# Fitting a Helical Minibinder to a TetR Family Regulator

How can a small helical protein grip a surface that mixes charges of both signs with hydroxyl groups and scattered nonpolar side chains? Each polar group it covers gives up water and needs a new partner in return. This is the problem posed by a site on a putative TetR family transcriptional regulator from Rhodococcus. Every gain, loss and neutral effect described here, like every structure, is computed rather than measured.

Target sequence: MSTSDSVGGARAGKRTGRPRSLSEDDIVQAALADDLSTLTMPAVARRLGVSHSTIYRYFPDREALLRACVDHVARSMDWPDPELDWRELLLTFADRLWASFEQYPGLAQVELTVPGTPSGVVDGIETLVLSLHRQGFSTRDALLVVDFVAELTMTQFSMMGGLDDTVSPTDPRTAREAYQDSWRDSPVLAQALGDDSTWQGRGWMQDKLALVLDGLALRRL

Starting binder: GMTAAEAEEIKNAARREYRRVMKEREGDDSEESLAAMRRAQRDFIGISNFFNVLIAILREEEAQ

The predicted pose of the binder on its target:
């Protein structure tokens, strides 16, 4: 243990590779390096080699930092080509969201829970809505389906990501096994599960998307 | 029966409780605190997943 080896943010960020000042982007990158869903301000400060009070000068609370992380990811995300046909546009959007959630642990959960929509997200959504509008959808229906597809993707990703966790120290089952057992006790739910891969990979993601998009197609007519 | 709006409020209430736990723990990275955050996370995701399906069913029924 050594207080003299506590070299402040400059040393933690490596003096040879970083200017003498800390930036909001430095903090955002440090936060994105770990699971966002359990982000704490001390953990970010420790990664950067700075005090808690230093982080709070840039971000007044955890949610403010999380919104900045979401904004950063949205601005770097490979948004779908707005020239795509409406169905392919929405399927590609879901796929690109899924890819971003794979890249940034905890991001899906953060997007479900932290209020406010960063400007990078607003810009991306606007592009999708305008593309759908050009293809004959009202802006209301376009926004509704974009919002629903995003939430569906966030929720599905979060659910599937937790299935391998152990239920508790005294229950050796995975969460997957516990869900399967619970659903198996209902003849209706057990029949619905059949042989499909509800609990593997992306689960019912594509089926849920198809259901929504088929419904949207009917509303156009 | 329950309306889509009532189901949405239950989901929103669960989100508010989740946010309260996360705010309480934001300055504490002890293993106990992180475990509490993970538990709250799992609880909210489970509630949200169930109520998203229920809301979709109820909205379909209300549209008829």
């Amino acid at each position: 243990m050594s207080t003299s080896d506590s070299v402040g943010g400059a040393r933690a960020g490596k003096r040879t590779g970083r200017p003498r000042s800390l930036s909001e982007d430095d903090i955002v990158q440090a936060a994105l390096a770990d699971d966002l869903s359990t982000l704490t301000m001390p953990a970010v400060a420790r990664r950067l080699g700075v005090s808690h009070s230093t982080i709070y000068r840039y971000f007044p609370d955890r949610e403010a930092l999380l919104r900045a992380c979401v904004d950063h990811v949205a601005r770097s995300m490979d948004w779908p080509d707005p020239e795509l046909d409406w169905r392919e546009l929405l399927l590609t959007f879901a796929d690109r969201l899924w890819a971003s959630f794979e890249q940034y642990p905890g991001l899906a959960q953060v997007e479900l829970t932290v209020p406010g929509t960063p400007s990078g997200v607003v810009d991306g959504i606007e592009t999708l809505v305008l593309s759908l509008h050009r293809q004959g959808f009202s802006t209301r229906d376009a926004l509704l389906v974009v919002d629903f597809v995003a939430e569906l993707t966030m929720t599905q990703f979060s659910m599937m990501g937790g299935l391998d966790d152990t239920v508790s120290p005294t229950d050796p089952r995975t969460a997957r096994e516990a869900y399967q057992d619970s659903w198996r006790d209902s003849p209706v739910l057990a029949q619905a599960l059949g042989d499909d891969s509800t609990w593997q990979g992306r689960g019912w993601m594509q089926d849920k998307l198809a259901l929504v998009l088929d419904g949207l197609a009917l509303r156009r007519l | 029966g329950m309306t889509a709006a009532e189901a949405e409020e239950i989901k929103n209430a669960a989100r508010r409780e989740y946010r309260r736990v996360m705010k309480e723990r934001e300055g504490d990275d002890s293993e106990e605190s992180l475990a509490a955050m993970r538990r709250a996370q799992r609880d909210f995701i489970g509630i949200s997943n169930f109520f998203n399906v229920l809301i979709a069913i109820l909205r379909e029924e209300e549209a008829q």

The binder has 64 residues, with two helices joined by a loop. Each variant is made from the baseline, meaning the best design so far, and is compared with it.

## The helical faces and the turn between them

Consider Arg19Tyr + Met37Gln, which is predicted to hurt binding. In the baseline, Arg19 on helix 1 forms a salt bridge with target Glu63 and rests against Pro115, while Met37 on helix 2 lies over target Thr38 and Thr40. Tyrosine lacks the charge and glutamine is more polar than methionine, so either could be responsible. The variant cannot be placed reliably on the target.

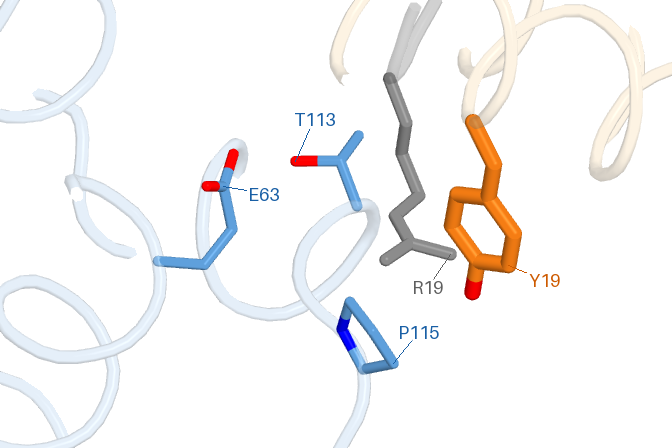
Arg19Tyr is shown with the old side chain gray, the new one orange, and target Glu63, Thr113 and Pro115 blue. Throughout, dashed lines are the polar contacts of just the one model drawn; the text follows the consensus of the predictions, so the two can differ.

The binder with Arg15Glu is a weaker predicted hit than the baseline. Arg15, on helix 1, hydrogen-bonds to the backbone of target Leu112 and leans on Thr113. Glutamate cannot donate a hydrogen bond to a backbone carbonyl, which may explain the loss, although its own contacts are uncertain.

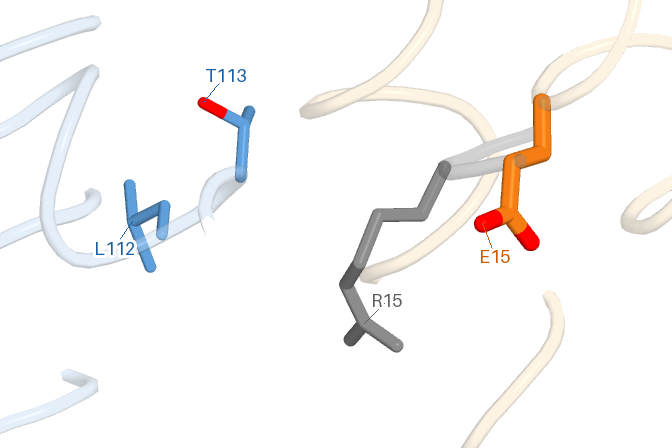
Arg15Glu appears beside target Leu112 and Thr113.

The Met37Tyr variant is expected to bind less tightly than the baseline. Flexible methionine can mold itself to target Thr38 and Thr40, whereas a rigid aromatic ring may fit them poorly. No dependable model of the complex is available to confirm this.

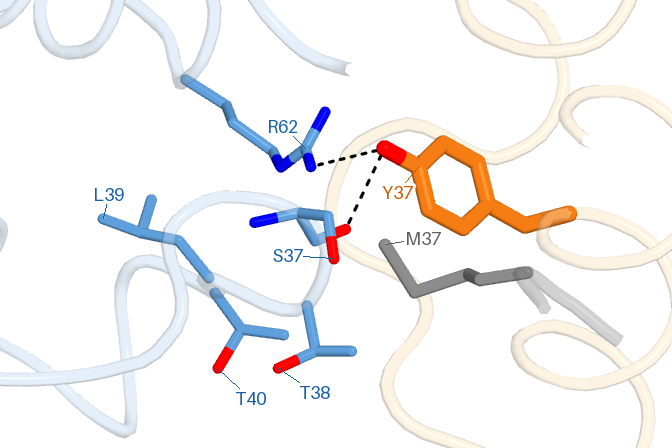
Met37Tyr is drawn with target Ser37, Thr38, Leu39, Thr40 and Arg62.

In the computational screen, Gly27Pro is predicted to weaken binding. Gly27, in the binder's loop, only grazes target Pro42, so there is little contact to lose. Proline's restricted backbone may instead distort the turn, though the new arrangement is unresolved.

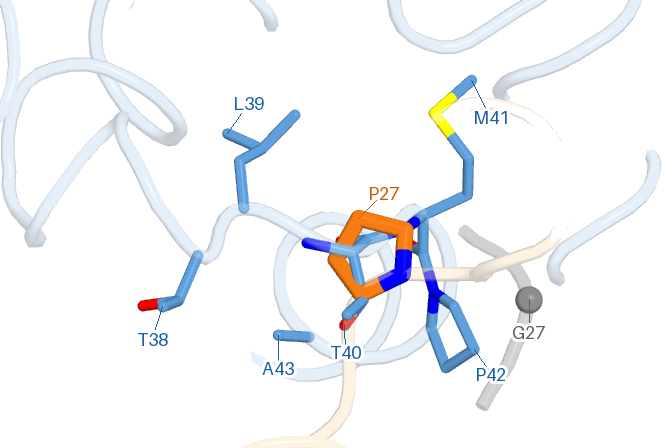
Gly27Pro is overlaid on the baseline pose near target Thr40, Met41 and Pro42.

Relative to the baseline, Arg15His makes the design a better predicted binder. The hydrogen bond from position 15 moves from the backbone of target Leu112 to that of Thr113. Histidine, unlike glutamate, can still act as a donor, and its shorter reach may let the helices settle differently. Binder Tyr18 gains a hydrogen bond to target Thr113, and binder Gln41 gains packing against target Ser37. Meanwhile, binder Lys11 loses its salt bridge to target Glu151, and binder Met22 leaves target Arg62. Arg15His is carried forward.

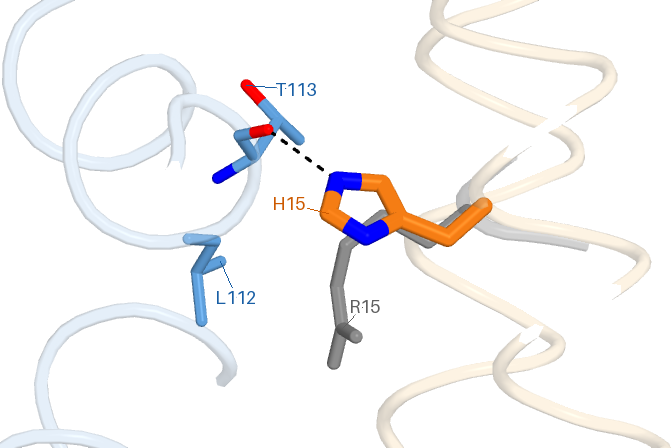
Arg15His appears beside target Leu112 and Thr113.

## The far end of helix 2

Relative to this new baseline, Glu60Gln makes the modelled interaction neither stronger nor weaker. Neither side chain keeps a lasting contact with the target, so removing the charge probably has little to act on.

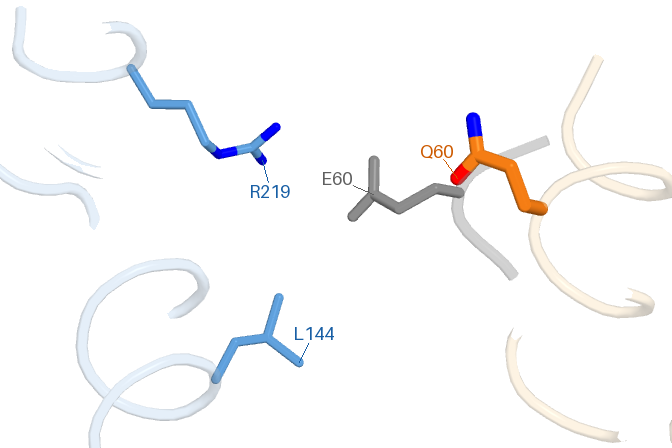
Glu60Gln is drawn with target Leu144 and Arg219.

Now take Glu60Arg, which is predicted not to change binding. Arginine also finds no consistent partner on the target, suggesting that the interface is indifferent even to charge reversal here. The baseline keeps Glu60.

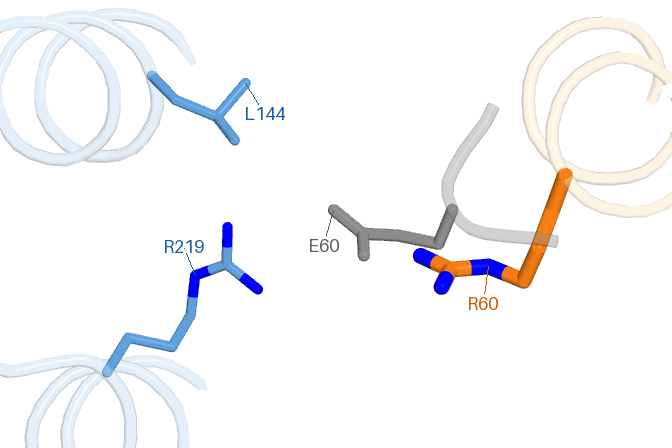
Glu60Arg is drawn with target Leu144 and Arg219.

## The loop and its flanking helices

The binder with Glu26Ser + Ile45His is a weaker predicted hit than the baseline. Glu26, at the end of helix 1, makes a backbone-to-backbone hydrogen bond with target Met41. It also hydrogen-bonds to target Tyr56 and to the backbone of Arg62, against which it packs. Ile45, on helix 2, touches target Leu112. Serine may be too short and histidine too polar, but the variant's placement is uncertain and the effects cannot be separated.

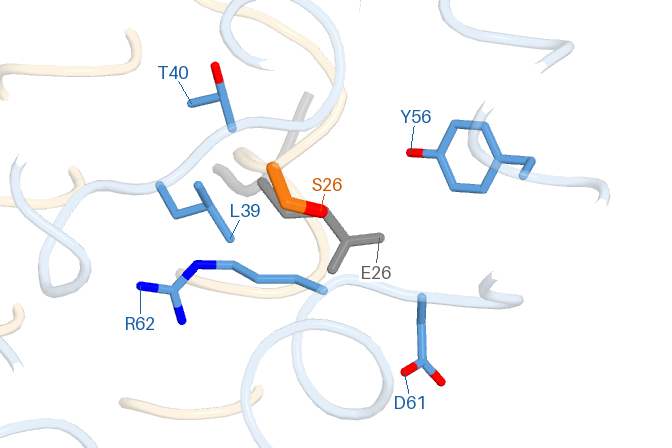
Glu26Ser is shown among target Leu39, Thr40, Tyr56, Asp61 and Arg62.

The Glu26Ala + Arg42Lys variant is expected to bind far less tightly than the baseline. Alanine cannot make the side-chain hydrogen bonds of Glu26, whereas lysine preserves the charge at a helix 2 position with no persistent target contact. Glu26Ala is therefore the likelier cause, although it is not tested alone and the bound geometry is unreliable.

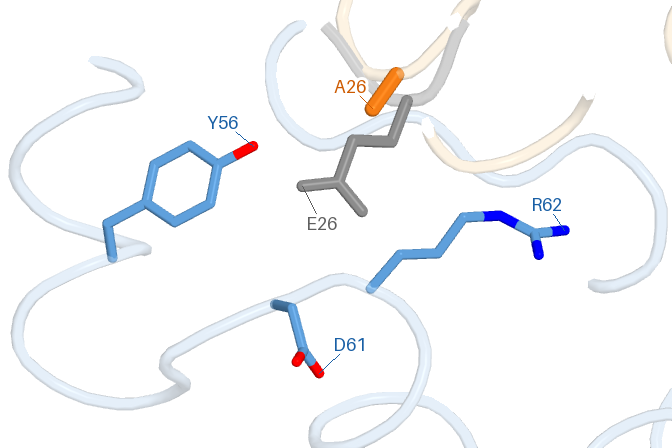
Glu26Ala is overlaid on the baseline pose near target Tyr56, Asp61 and Arg62.

The screen predicts that Asp28Trp weakens binding. Asp28, in the binder's loop, merely brushes target Thr40 and Pro42, and the variant has no trustworthy pose, so contacts do not explain the result. A small polar residue may simply suit the turn better.

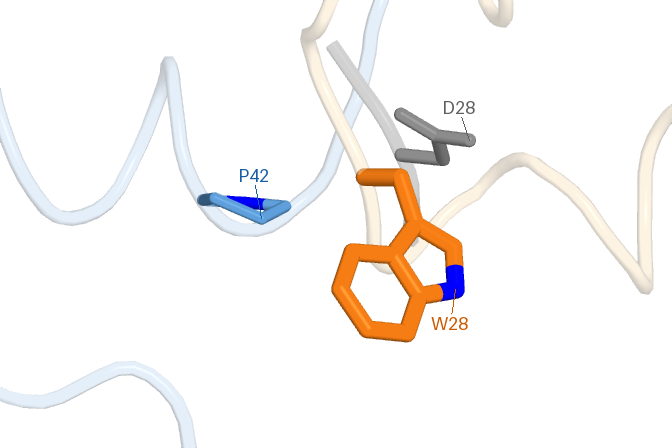
Asp28Trp appears beside target Pro42.

Relative to the baseline, Arg19Tyr + Glu60Asp makes the design a far poorer predicted binder. The new contacts are unclear, but tyrosine cannot replace the salt bridge to target Glu63. Since binder position 60 tolerates other substitutions, suspicion falls mainly on Arg19Tyr.

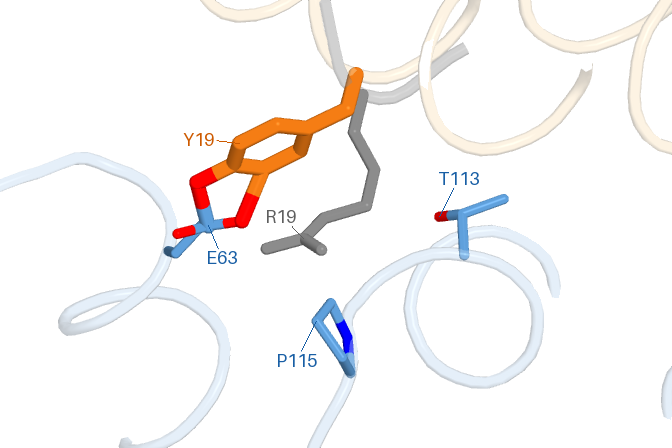
Arg19Tyr is drawn with target Glu63, Thr113 and Pro115.

Compared with the baseline, Asp29Glu + Met37Asp makes the computed interaction far weaker. Asp29, in the loop, sits against target Thr40 and forms a salt bridge with Arg46. Glutamate keeps the charge but lengthens its reach, while aspartate at binder position 37 puts a charge where methionine provides nonpolar packing. Either could disturb the fit, and no clear binding mode emerges.

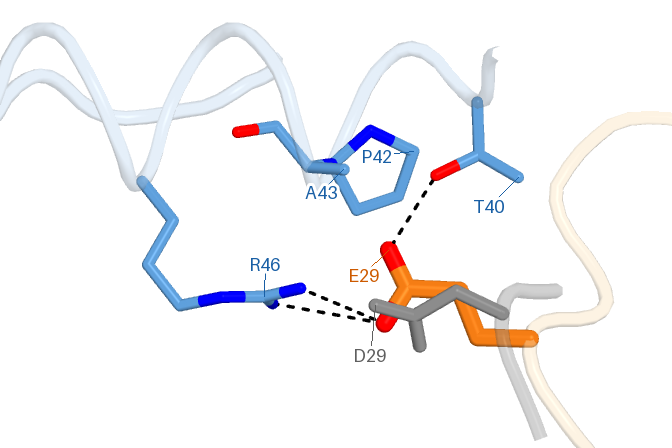
Asp29Glu is shown among target Thr40, Pro42, Ala43 and Arg46.

Turn to Asp29Val + Met37Ser, which is predicted to hurt binding greatly. Valine cannot pair with target Arg46, and serine is probably too small to cover target Thr38 and Thr40. Both losses may contribute, though this complex also cannot be modelled with confidence.

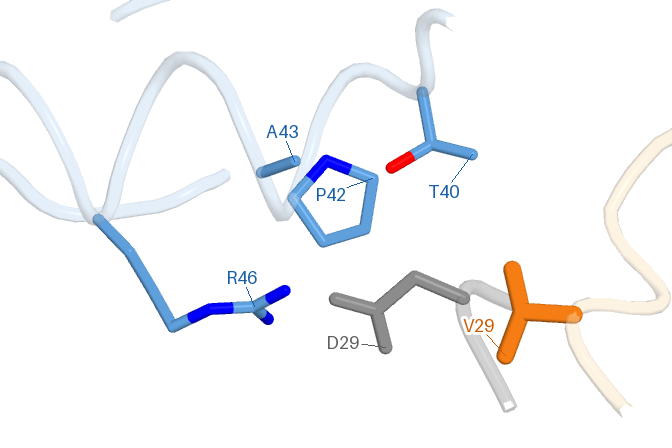
Asp29Val is shown among target Thr40, Pro42, Ala43 and Arg46.

The binder with Gly27Asp + Leu34Ile is a far stronger predicted hit than the baseline. Where glycine only skims target Pro42, Asp27 nestles against target His52 and Tyr56 and hydrogen-bonds to both, while binder Glu26 gives up its bond to Tyr56. A carboxylate suits these donors in a way that proline cannot. On helix 2, Ile34 packs against target Thr38, which leucine hardly reaches. The new hydrogen bonds are an appealing explanation, but neither mutation is isolated. Both enter the baseline.

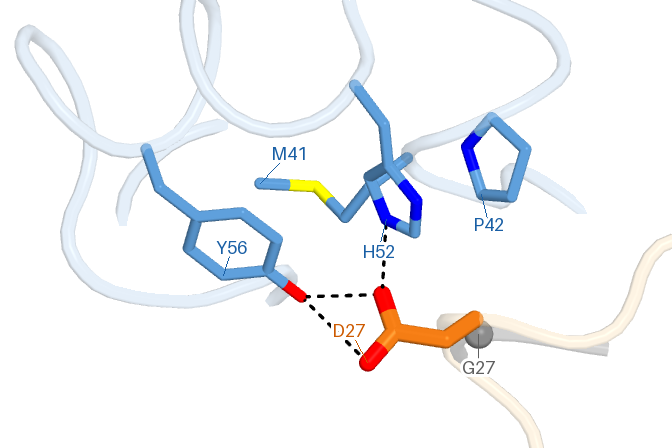
Gly27Asp is drawn with target Met41, Pro42, His52 and Tyr56.

## The middle of helix 1

The Tyr18Arg variant is expected to bind far less tightly than the updated baseline. Tyr18 hydrogen-bonds to target Thr113 and lies against it. Arginine retains the packing and bonds to that residue's backbone, so the contacts alone do not explain so large a loss. A flat, neutral ring may cover this spot better than a flexible cation.

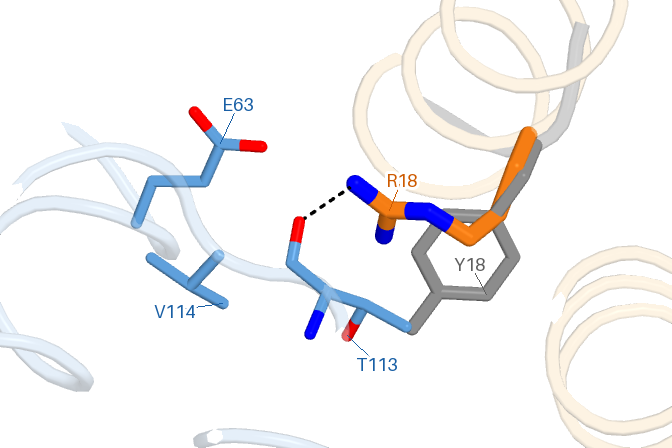
Tyr18Arg appears with target Glu63, Thr113 and Val114.

In the screen, Arg19Leu is predicted to weaken binding. Leucine still meets target Pro115 but loses the salt bridge to Glu63. A new salt bridge between binder Arg42 and target Asp165 apparently fails to compensate.

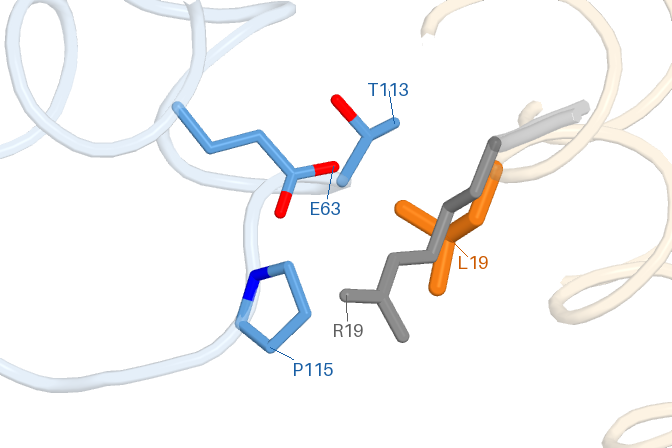
Arg19Leu is drawn with target Glu63, Thr113 and Pro115.

Relative to the baseline, Arg19Ala makes the design a poorer predicted binder. Alanine scarcely reaches target Glu63 and no longer rests on Pro115. Together with the leucine and tyrosine variants, this suggests that position 19 needs its positive charge and that nonpolar bulk is no substitute.

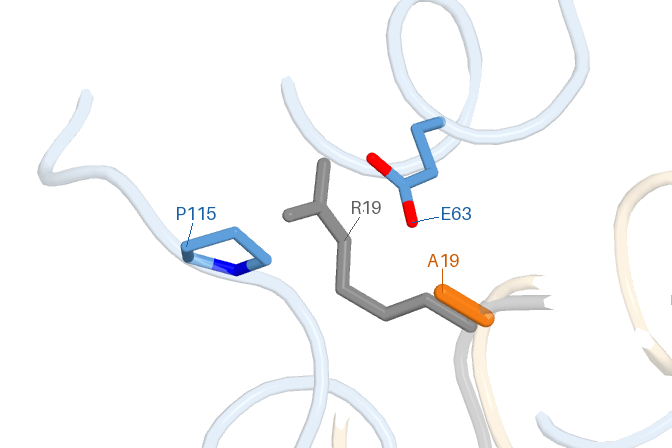
Arg19Ala appears beside target Glu63 and Pro115.

## The middle of helix 2

Compared with the baseline, Ser48Arg makes the modelled interaction stronger. Serine has no stable target contact, whereas arginine lies along target Leu112, hydrogen-bonds to its backbone and forms a salt bridge with Glu151. Binder Asn52 loses its hydrogen bond to that glutamate. Arginine's long aliphatic stem and charged tip seem to suit this mixed patch, engaging the same target groups that binder Arg15 and Lys11 hold in the starting design. Ser48Arg is kept.

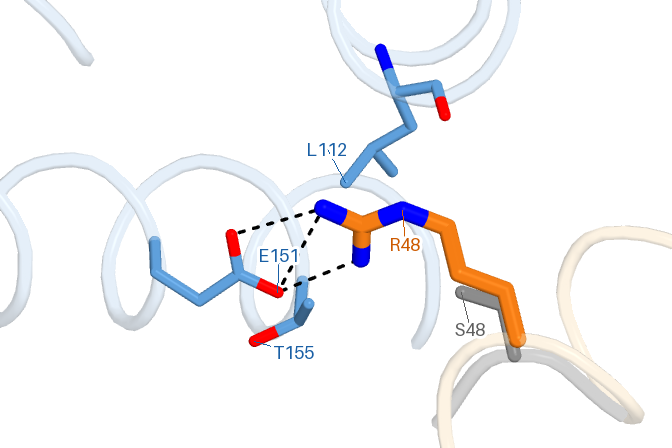
Ser48Arg is drawn with target Leu112, Glu151 and Thr155.

## The whole interface

The best design carries Arg15His + Gly27Asp + Leu34Ile + Ser48Arg. It is predicted to bind far better than the starting design, and its interface is modelled with confidence.

Final binder: GMTAAEAEEIKNAAHREYRRVMKEREDDDSEESIAAMRRAQRDFIGIRNFFNVLIAILREEEAQ

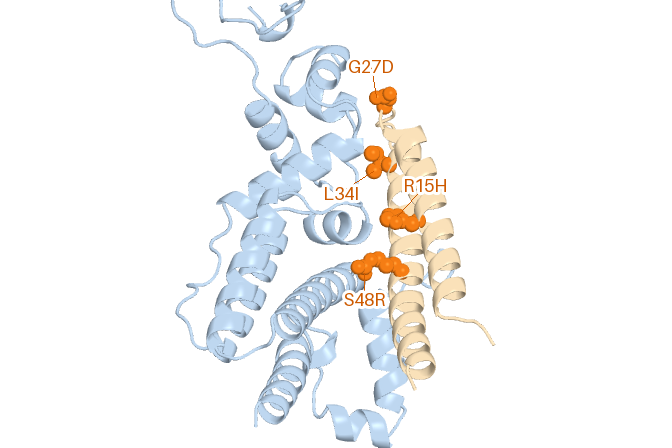
The final complex shows the target in pale blue and the binder in pale orange, with side chains that differ from the start as orange spheres.

On helix 1, the predictions favor histidine at 15 and tyrosine at 18, both hydrogen-bonding to target Thr113, and arginine at 19 opposite target Glu63. Around the loop they favor acidic side chains: Glu26 against target Met41 and Arg62, Asp27 at target His52 and Tyr56, and Asp29 at target Arg46.

On helix 2, they favor nonpolar Ile34 and Met37 over target Thr38, and a long cation at 48 reaching target Leu112 and Glu151. Polar Gln41 and nonpolar Phe44 and Ile45 complete this face of the binder, although none is tested alone.

The predictions disfavor an acid at binder position 15, arginine at 18, uncharged residues at 19, proline at 27, tryptophan at 28 and tyrosine at 37. Paired mutations also caution against shortening Glu26, altering Asp29, or making position 37 or 45 polar. Changing the charge at position 60, which has no steady partner on the target, offers no predicted benefit.